Student: A lone phenylalanine stands out in this helical site on our target, a DUF6673 domain-containing protein from Eubacteriales.

The target sequence is: MSMLKICGQELELDLFDADTMEIYEKSLNKVVERSKESAKHTELSNAEGIRETCGIMKDFFDEVFGDGTAEKLFKGKNNLAICMDAFGIVSSEAGKMKGQVNAITNKYNLNRAQRRQEGKKNKHGKNGAVVTPTGNASGRDNS

The starting nanobody is: EVQLVESGGGLVQAGGSLRLSCVASGIGADLDFVAWYRQPPGNERDWVATIFLELIVYADSVKGRFTVSRDNAKNTLYLQMNSLEPEDTATYYCLDFIKNIWGQGTLVTVSS

Co-folded model of the target and the binder:
């Protein structure tokens, strides 16, 4: 769980929570797809393009942090630089948390696999030699 | 997996110029959603500029002095830094803010 400081507000982001992670990932996918579609609008003025892009960012913040978040952060303004900086802060912190989640999940999956393998050995009887000796002996220096 | 690698940092005198590079590599690598950040010694990380598809947006502190450009054929993003000041001293990082991938950074030191 991390507290983010964005536009003078504190926002909570907890990507250790499965529902939050799902919302975050789905919302990021929407940003990518909507931004690619918005880029096809070659007829828009610069101001209209800024409003479209800021709208995509604002919807992201409301989806991830809750309704009304974008209004608190951006005060109804469509400032491209402010929106991009805010989005970058979230992305930077999300990357750190996703790395931590992946490290824990990989460790848990390894332990689960080890328990299943140990159960199979017990079911087939005890076996001291077939695959592990041990001590691991596993001969790191003697290949 | 995608990796970002910055280079081009070094020591430069105030008023000088440097060009930094950020090279994206690996399967699925692109430069569609990438930002430059910098971290001055002992301080928090500051936003510098963002590439958002065809849009390039700059922080006020660097606008007019720094220019971002992109070479998609080389999968490389550039940060041209002109009129450097001692306050620009920092480790500069590129971030893919969709994939959440940071580079390792390149140190820029601006001496007076």

Tutor: All structures and outcomes here are computed, with nothing measured in an assay. Numbering runs sequentially along each chain, without an antibody scheme. Mutated residues are the nanobody's, and the residues they touch are the target's.

Student: Val57 in CDR2 rests against Leu80 and Ala81. How does Val57Leu rank against the start?

Tutor: The start is predicted to bind more strongly. Leucine keeps Leu80 but trades Ala81 for Met84, so the shorter valine probably fits better.

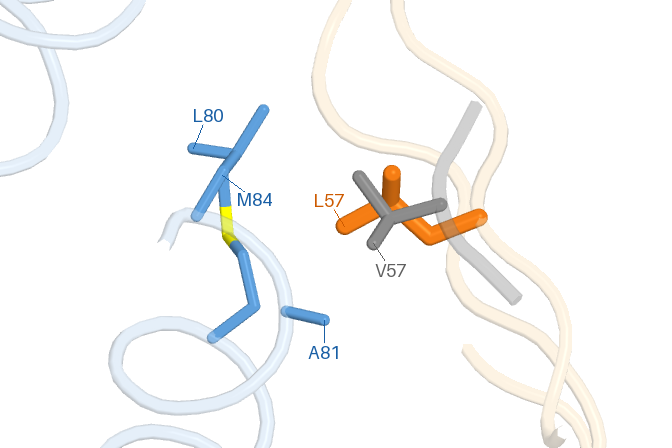
Val57Leu near target Leu80, Ala81 and Met84, with the old side chain gray, the new orange and the target blue. Here and below, any dashes link polar atoms that lie close in one sampled model; only those that persist from model to model count as bonds in the text.

Student: Phe52, also in CDR2, touches Val31, Ser35, Thr53, Met57 and Met84. Would Phe52Val tighten or loosen the grip?

Tutor: Loosen it, the prediction says. The pose shifts and valine reaches only Met84 and Phe87. It seems too small to span the helices as the ring does.

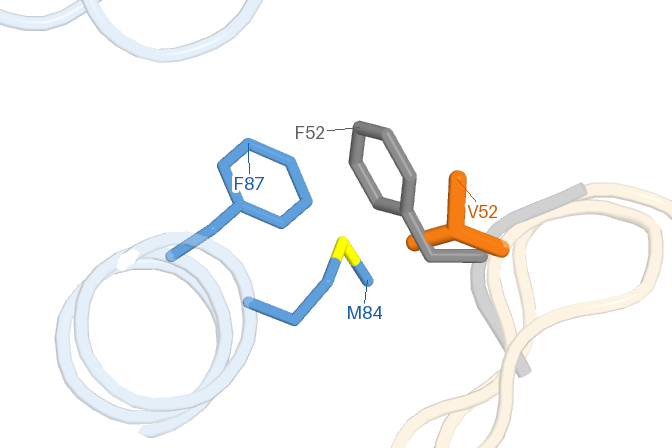
Phe52Val near target Met84 and Phe87, with the old binder laid onto the new pose.

Student: Is Gly28Ser + Phe97Met worth pursuing? Gly28 in CDR1 has no steady contact, while Phe97 in CDR3 touches Phe87 and makes a backbone hydrogen bond to Ser91.

Tutor: Yes, predicted binding is far better, making this the best design so far. Ser28 also lacks steady contact. Met97 keeps both interactions and now nestles against Ser91, while the nanobody's Phe52 gains Phe87 and its Leu95 gains Ser91. Flexible methionine may let its neighbors settle closer, though this pair cannot separate the two mutations.

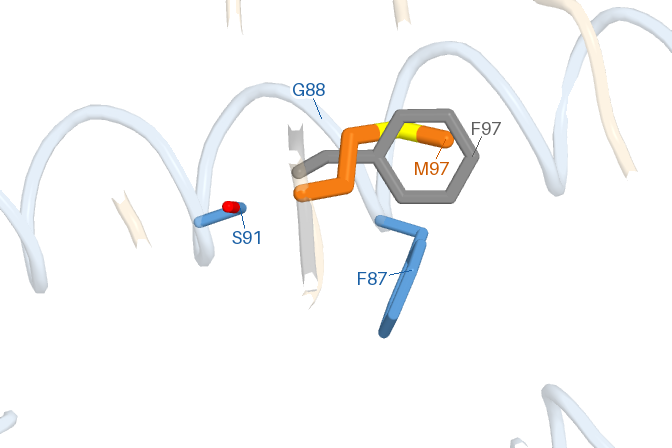
Phe97Met near target Phe87, Gly88 and Ser91.

Student: Imagine adding Phe33Leu + Phe52Trp. Phe33 in CDR1 lies on Val32 and Ser35, and Phe52 now has Phe87 alongside its earlier partners. How would affinity compare?

Tutor: It is predicted to be far lower. Leu33 touches Phe87 instead. Trp52 hydrogen-bonds to Ser35 and gains Ile56, but loses Val31 and Phe87. The larger ring may sit awkwardly, but either mutation could be responsible.

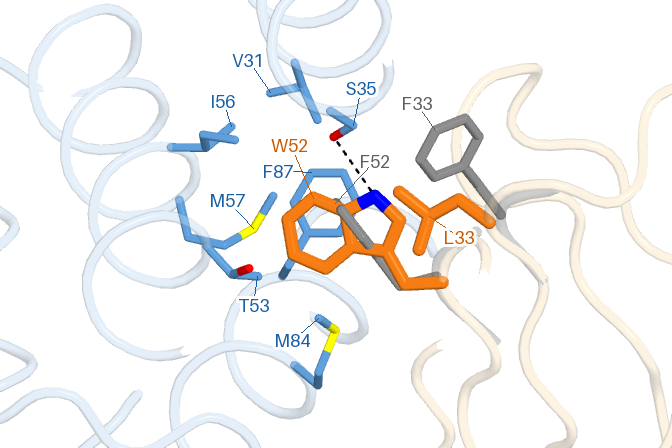
Phe33Leu + Phe52Trp near target Val31, Ser35, Thr53, Met57, Met84 and Phe87.

Student: Leu55 in CDR2 touches Thr53 and Leu80. Where does Leu55Trp rank against the best design so far?

Tutor: It appears stronger in the prediction and takes over, carrying Ser28 and Met97 along. In a shifted pose, tryptophan covers Gly49, Ile50 and Leu80 and hydrogen-bonds to Thr53. Glycine's lack of a side chain probably leaves room for the broad ring, whose NH suits a threonine hydroxyl.

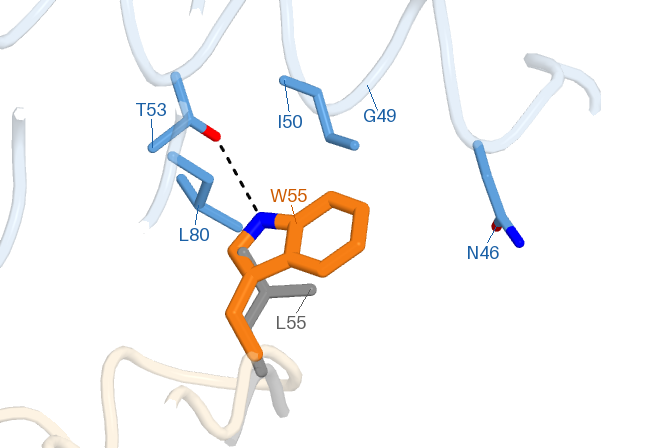
Leu55Trp near target Gly49, Ile50, Thr53 and Leu80.

Student: What would Val57Thr + Asn100Lys do to the grip? Val57 sits on Leu80 and Ala81. Asn100 in CDR3 hydrogen-bonds to Tyr24, Ser91 and Lys98, and touches Ala94.

Tutor: The predicted grip is far looser. No reliable pose emerges, so contacts cannot explain it. Lysine beside the target's Lys98 could be repelled, and threonine puts a hydroxyl on a nonpolar patch, but both are guesses.

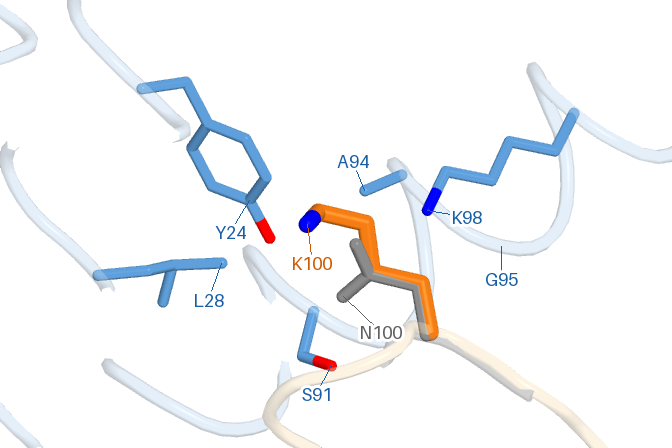
Asn100Lys laid onto the earlier design's pose, near target Tyr24, Ser91 and Lys98.

Student: Does Phe52Leu + Met97Phe merit pursuit? Phe52 spans the patch from Val31 to Phe87, and Met97 lies against Phe87 and Ser91.

Tutor: No, modelled binding is far worse. The pose shifts and Leu52 keeps only Met84. Phe97 retains Phe87 and the backbone bond, but neither it nor the nanobody's Leu95 packs against Ser91. Both changes plausibly cost packing.

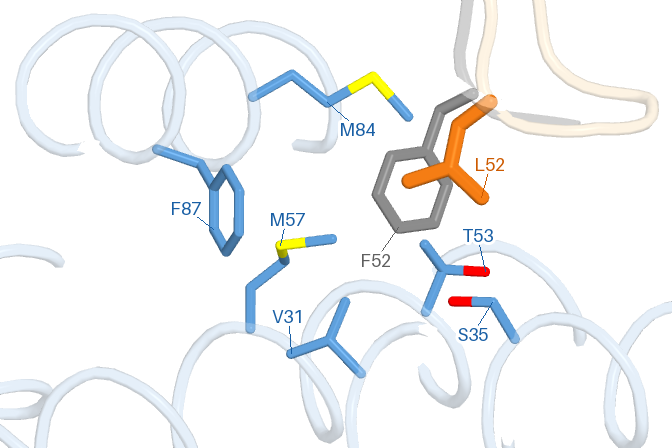
Phe52Leu near target Val31, Ser35, Thr53, Met57, Met84 and Phe87.

Student: Suppose only Phe52Pro replaces that ring between the helices. What happens to affinity?

Tutor: Expect it to be far lower. Proline makes no steady contact, and in the shifted pose the nanobody's Leu95 leaves Ser91 and Ser92. Proline lacks reach and may also distort the loop.

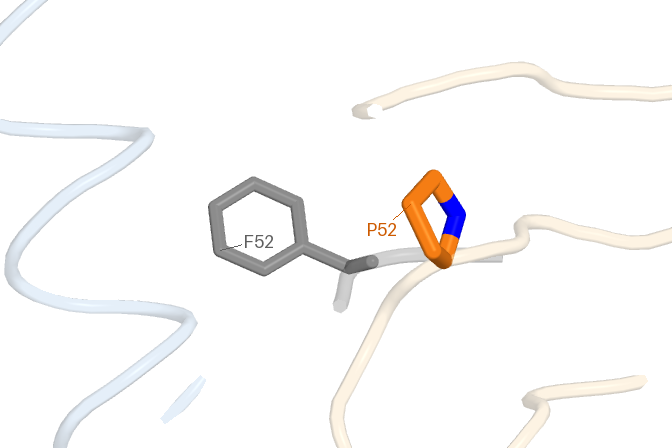
Phe52Pro with the old binder laid onto the new pose, and no target residue close enough to draw.

Student: Rank Phe52Gln + Leu95Arg for me. Phe52 covers its mostly nonpolar patch, and Leu95 in CDR3 rests on Ser91 and Ser92.

Tutor: The best design so far is predicted to bind far more strongly. Gln52 hydrogen-bonds to Ser35 and touches Met84, and Arg95 hydrogen-bonds to Ser91. But the pose shifts, and the nanobody's Asn100 loses its bonds to Tyr24 and Ser91. The new polar contacts apparently cannot repay those losses.

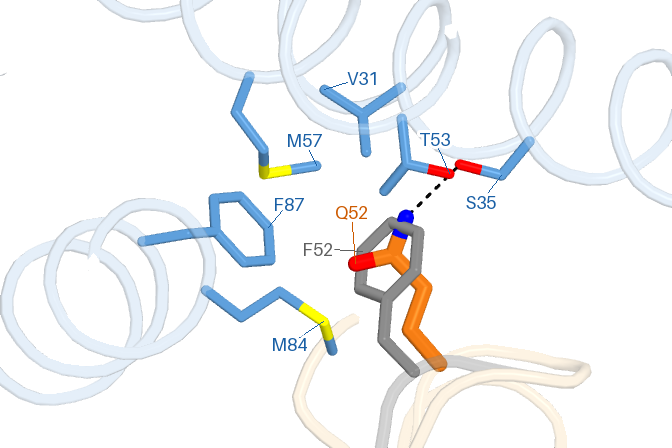
Phe52Gln near target Val31, Ser35, Thr53, Met57, Met84 and Phe87.

Student: Would Phe33Met + Glu54Val tighten or loosen things? Phe33 touches Val32 and Ser35, while Glu54 in CDR2 only grazes Ala39.

Tutor: Likely neither, by the prediction, so neither mutation is kept. Met33 holds Val32 alone, and as the pose shifts, Val54 and the nanobody's Trp55 meet Arg140 near the target's end. Both changes may be tolerated, or they may offset each other.

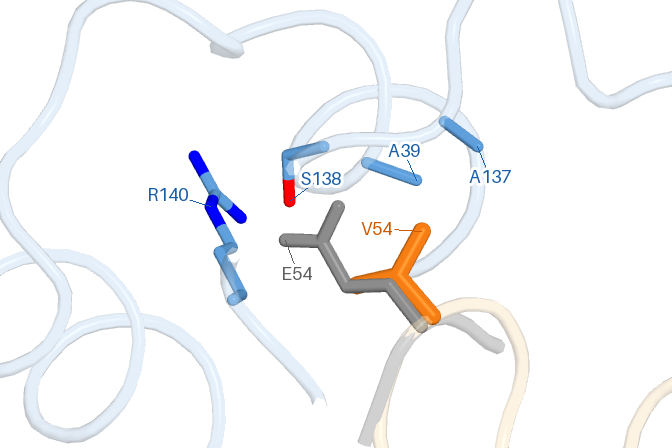
Glu54Val near target Ala39 and Arg140, with the old binder laid onto the new pose.

Student: Is Phe52Leu worthwhile alone, in place of the ring touching Met84, Phe87 and their neighbors?

Tutor: No, it is predicted to bind worse. The pose shifts and leucine again keeps only Met84, suggesting that hydrophobicity without the ring's shape is insufficient. The drop is smaller than with Met97Phe included, which supports methionine at 97.

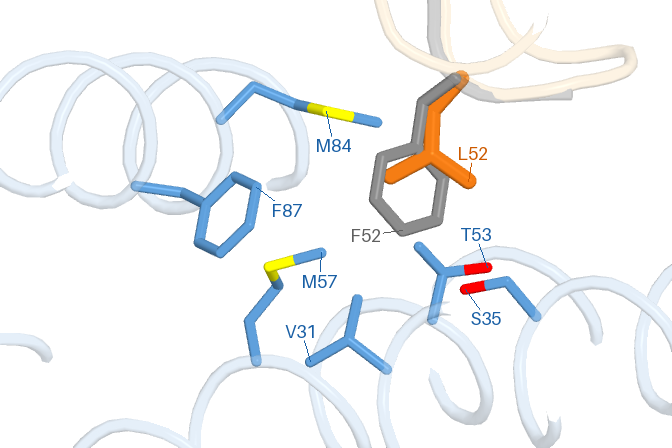
Phe52Leu near target Val31, Ser35, Thr53, Met57, Met84 and Phe87.

Student: Picture Met97His as the sole change, where methionine meets Phe87 and Ser91. How does affinity compare?

Tutor: Computed affinity is far lower. The nanobody adopts a different pose, with histidine touching Ser91, losing Phe87 and making its backbone bond to Lys98 instead. As with phenylalanine, a rigid ring seems to fit less well than a flexible chain.

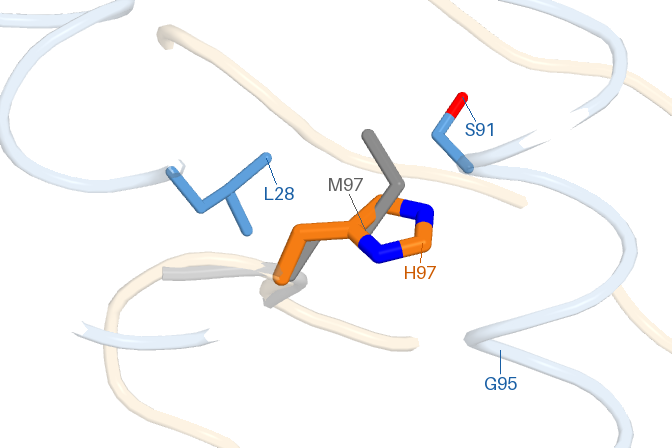
Met97His near target Leu28, Ser91 and Gly95, with the old binder laid onto the new pose.

Student: Thr50 in CDR2 leans on Met84. Which binds more strongly, Thr50Val or the best design so far?

Tutor: The design with threonine, according to the prediction. The pose shifts, but the similarly shaped valine still touches Met84, so the contacts leave the loss unexplained.

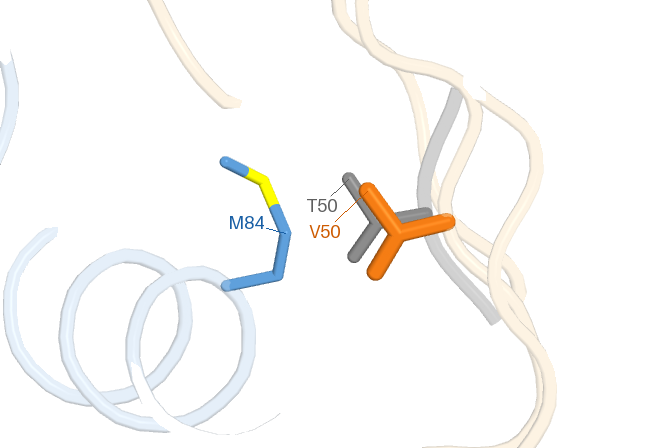
Thr50Val near target Met84.

Student: How would Phe33Asp + Asp96Asn change the grip? Phe33 covers Val32 and Ser35, and Asp96 in CDR3 just brushes Ser91.

Tutor: It is predicted to loosen greatly. Asn96 still brushes Ser91, but Asp33 has no steady contact, the pose shifts, and the nanobody's Phe52 loses Phe87. A charge probably suits Val32 poorly, although its effect is not isolated.

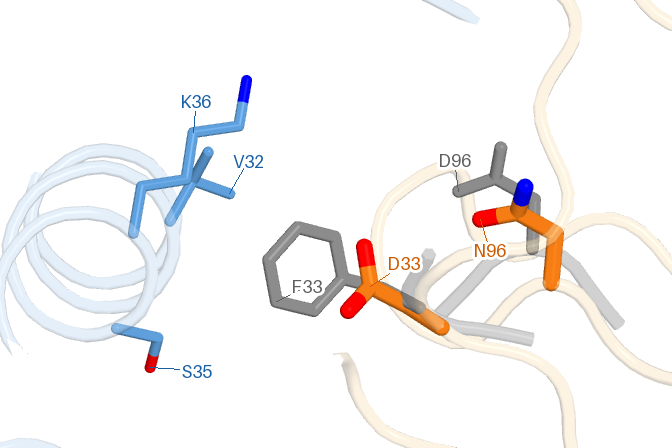
Phe33Asp + Asp96Asn near target Val32, Ser35 and Lys36.

Student: Should we pursue Trp55Asn + Asn100Tyr? Trp55 covers Gly49, Ile50 and Leu80 and bonds to Thr53, while Asn100 bonds to Tyr24, Ser91 and Lys98.

Tutor: No, expected binding is far worse. In a shifted pose, Asn55 keeps only Leu80. Tyr100 touches Tyr24, Leu28, Ala94, Gly95 and Lys98 without hydrogen-bonding. Its added surface seemingly cannot offset the losses at both positions.

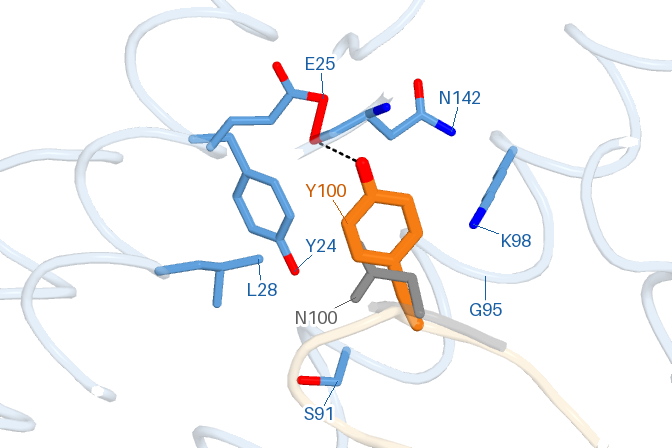
Asn100Tyr near target Tyr24, Leu28, Ser91, Gly95 and Lys98.

Student: Imagine just Leu53Ile, where leucine in CDR2 touches Ser35 and Lys36. What of affinity?

Tutor: Predicted affinity is roughly unchanged, so leucine stays. Isoleucine keeps both partners, though the pose shifts and the nanobody's Leu95 loses Ser92. This spot appears to accept either branching.

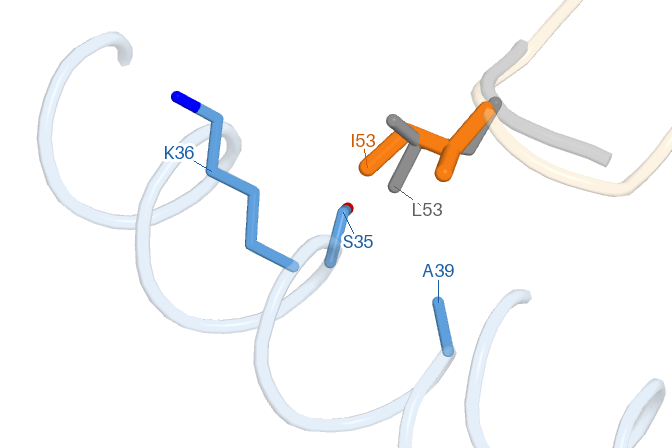
Leu53Ile near target Ser35, Lys36 and Ala39.

Student: Where does Phe33Ser + Asn100Asp rank? It replaces the ring on Val32 and Ser35, and the amide bonded to Tyr24, Ser91 and Lys98.

Tutor: The best design so far is predicted to bind more strongly. Asp100 keeps the bonds to Tyr24 and Ser91 and forms a salt bridge with Lys98. However, Ser33 has no steady contact, the pose shifts, and the nanobody's Phe52 loses Phe87, as with Asp33. Position 33 is the likelier cause, but aspartate at 100 is untested alone.

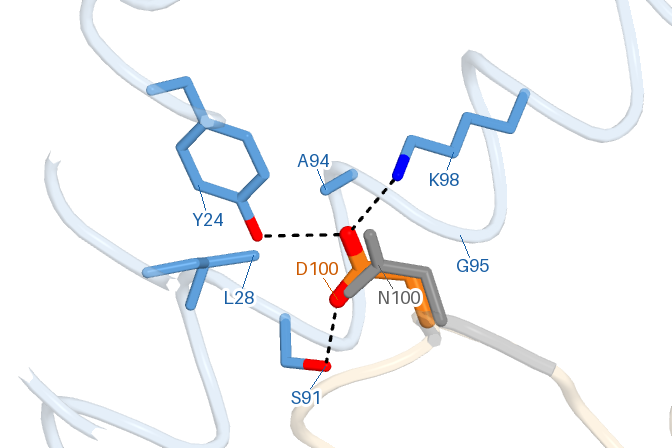
Asn100Asp near target Tyr24, Ser91 and Lys98.

Student: With Ser28, Trp55 and Met97 present, would Phe52Val tighten or loosen the grip? The ring still spans Val31 to Phe87.

Tutor: Loosen it greatly, in the prediction. Valine touches only Met84 in a shifted pose. The nanobody's Trp55 also reaches Met84, but apparently cannot stand in for the missing ring.

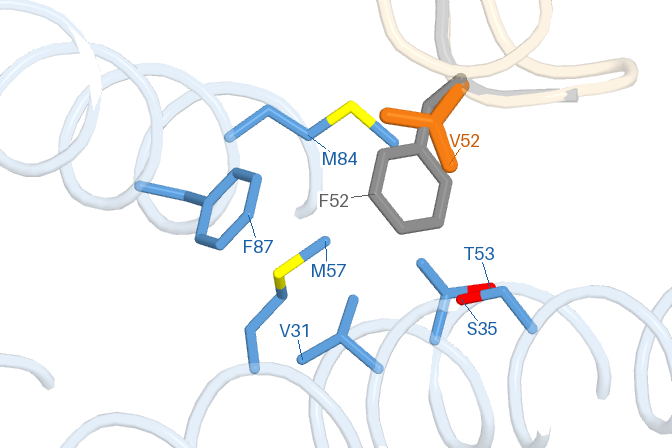
Phe52Val near target Val31, Ser35, Thr53, Met57, Met84 and Phe87.

Student: Which design is best overall?

Tutor: Gly28Ser + Leu55Trp + Phe97Met, which has a confidently modelled interface and is predicted to bind far better than the start.

Its sequence is: EVQLVESGGGLVQAGGSLRLSCVASGISADLDFVAWYRQPPGNERDWVATIFLEWIVYADSVKGRFTVSRDNAKNTLYLQMNSLEPEDTATYYCLDMIKNIWGQGTLVTVSS

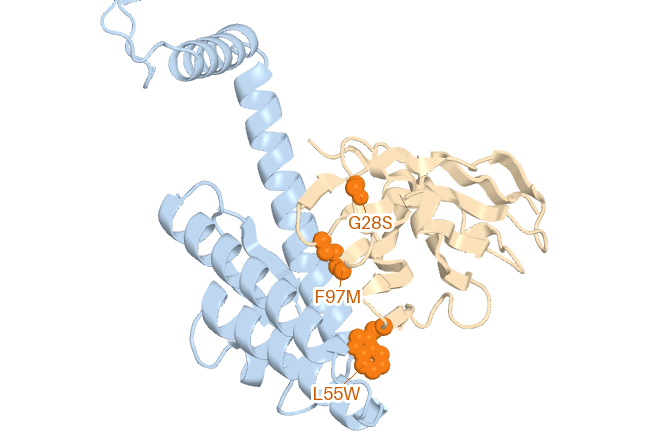
The final complex, target pale blue and nanobody pale orange, with side chains that differ from the start as orange spheres.

Student: What does this target want from a binder?

Tutor: The predictions favor phenylalanine at nanobody position 52, bridging the target's Val31, Met57, Met84 and Phe87. They favor tryptophan at 55, over the target's Gly49 and bonded to its Thr53, and flexible methionine at 97 against its Phe87 and Ser91. Valine at 57 and threonine at 50 beat the similar residues tried, while 53 accepts leucine or isoleucine.

With less certainty, since the evidence comes from paired mutations, they favor a sizable nonpolar residue at 33, leucine at 95, and a compact hydrogen-bonding residue at 100, facing the target's Tyr24, Ser91 and Lys98. They argue against shrinking 52, putting rings at 97, making 33 small and polar, or giving up nonpolar packing for an extra hydrogen bond.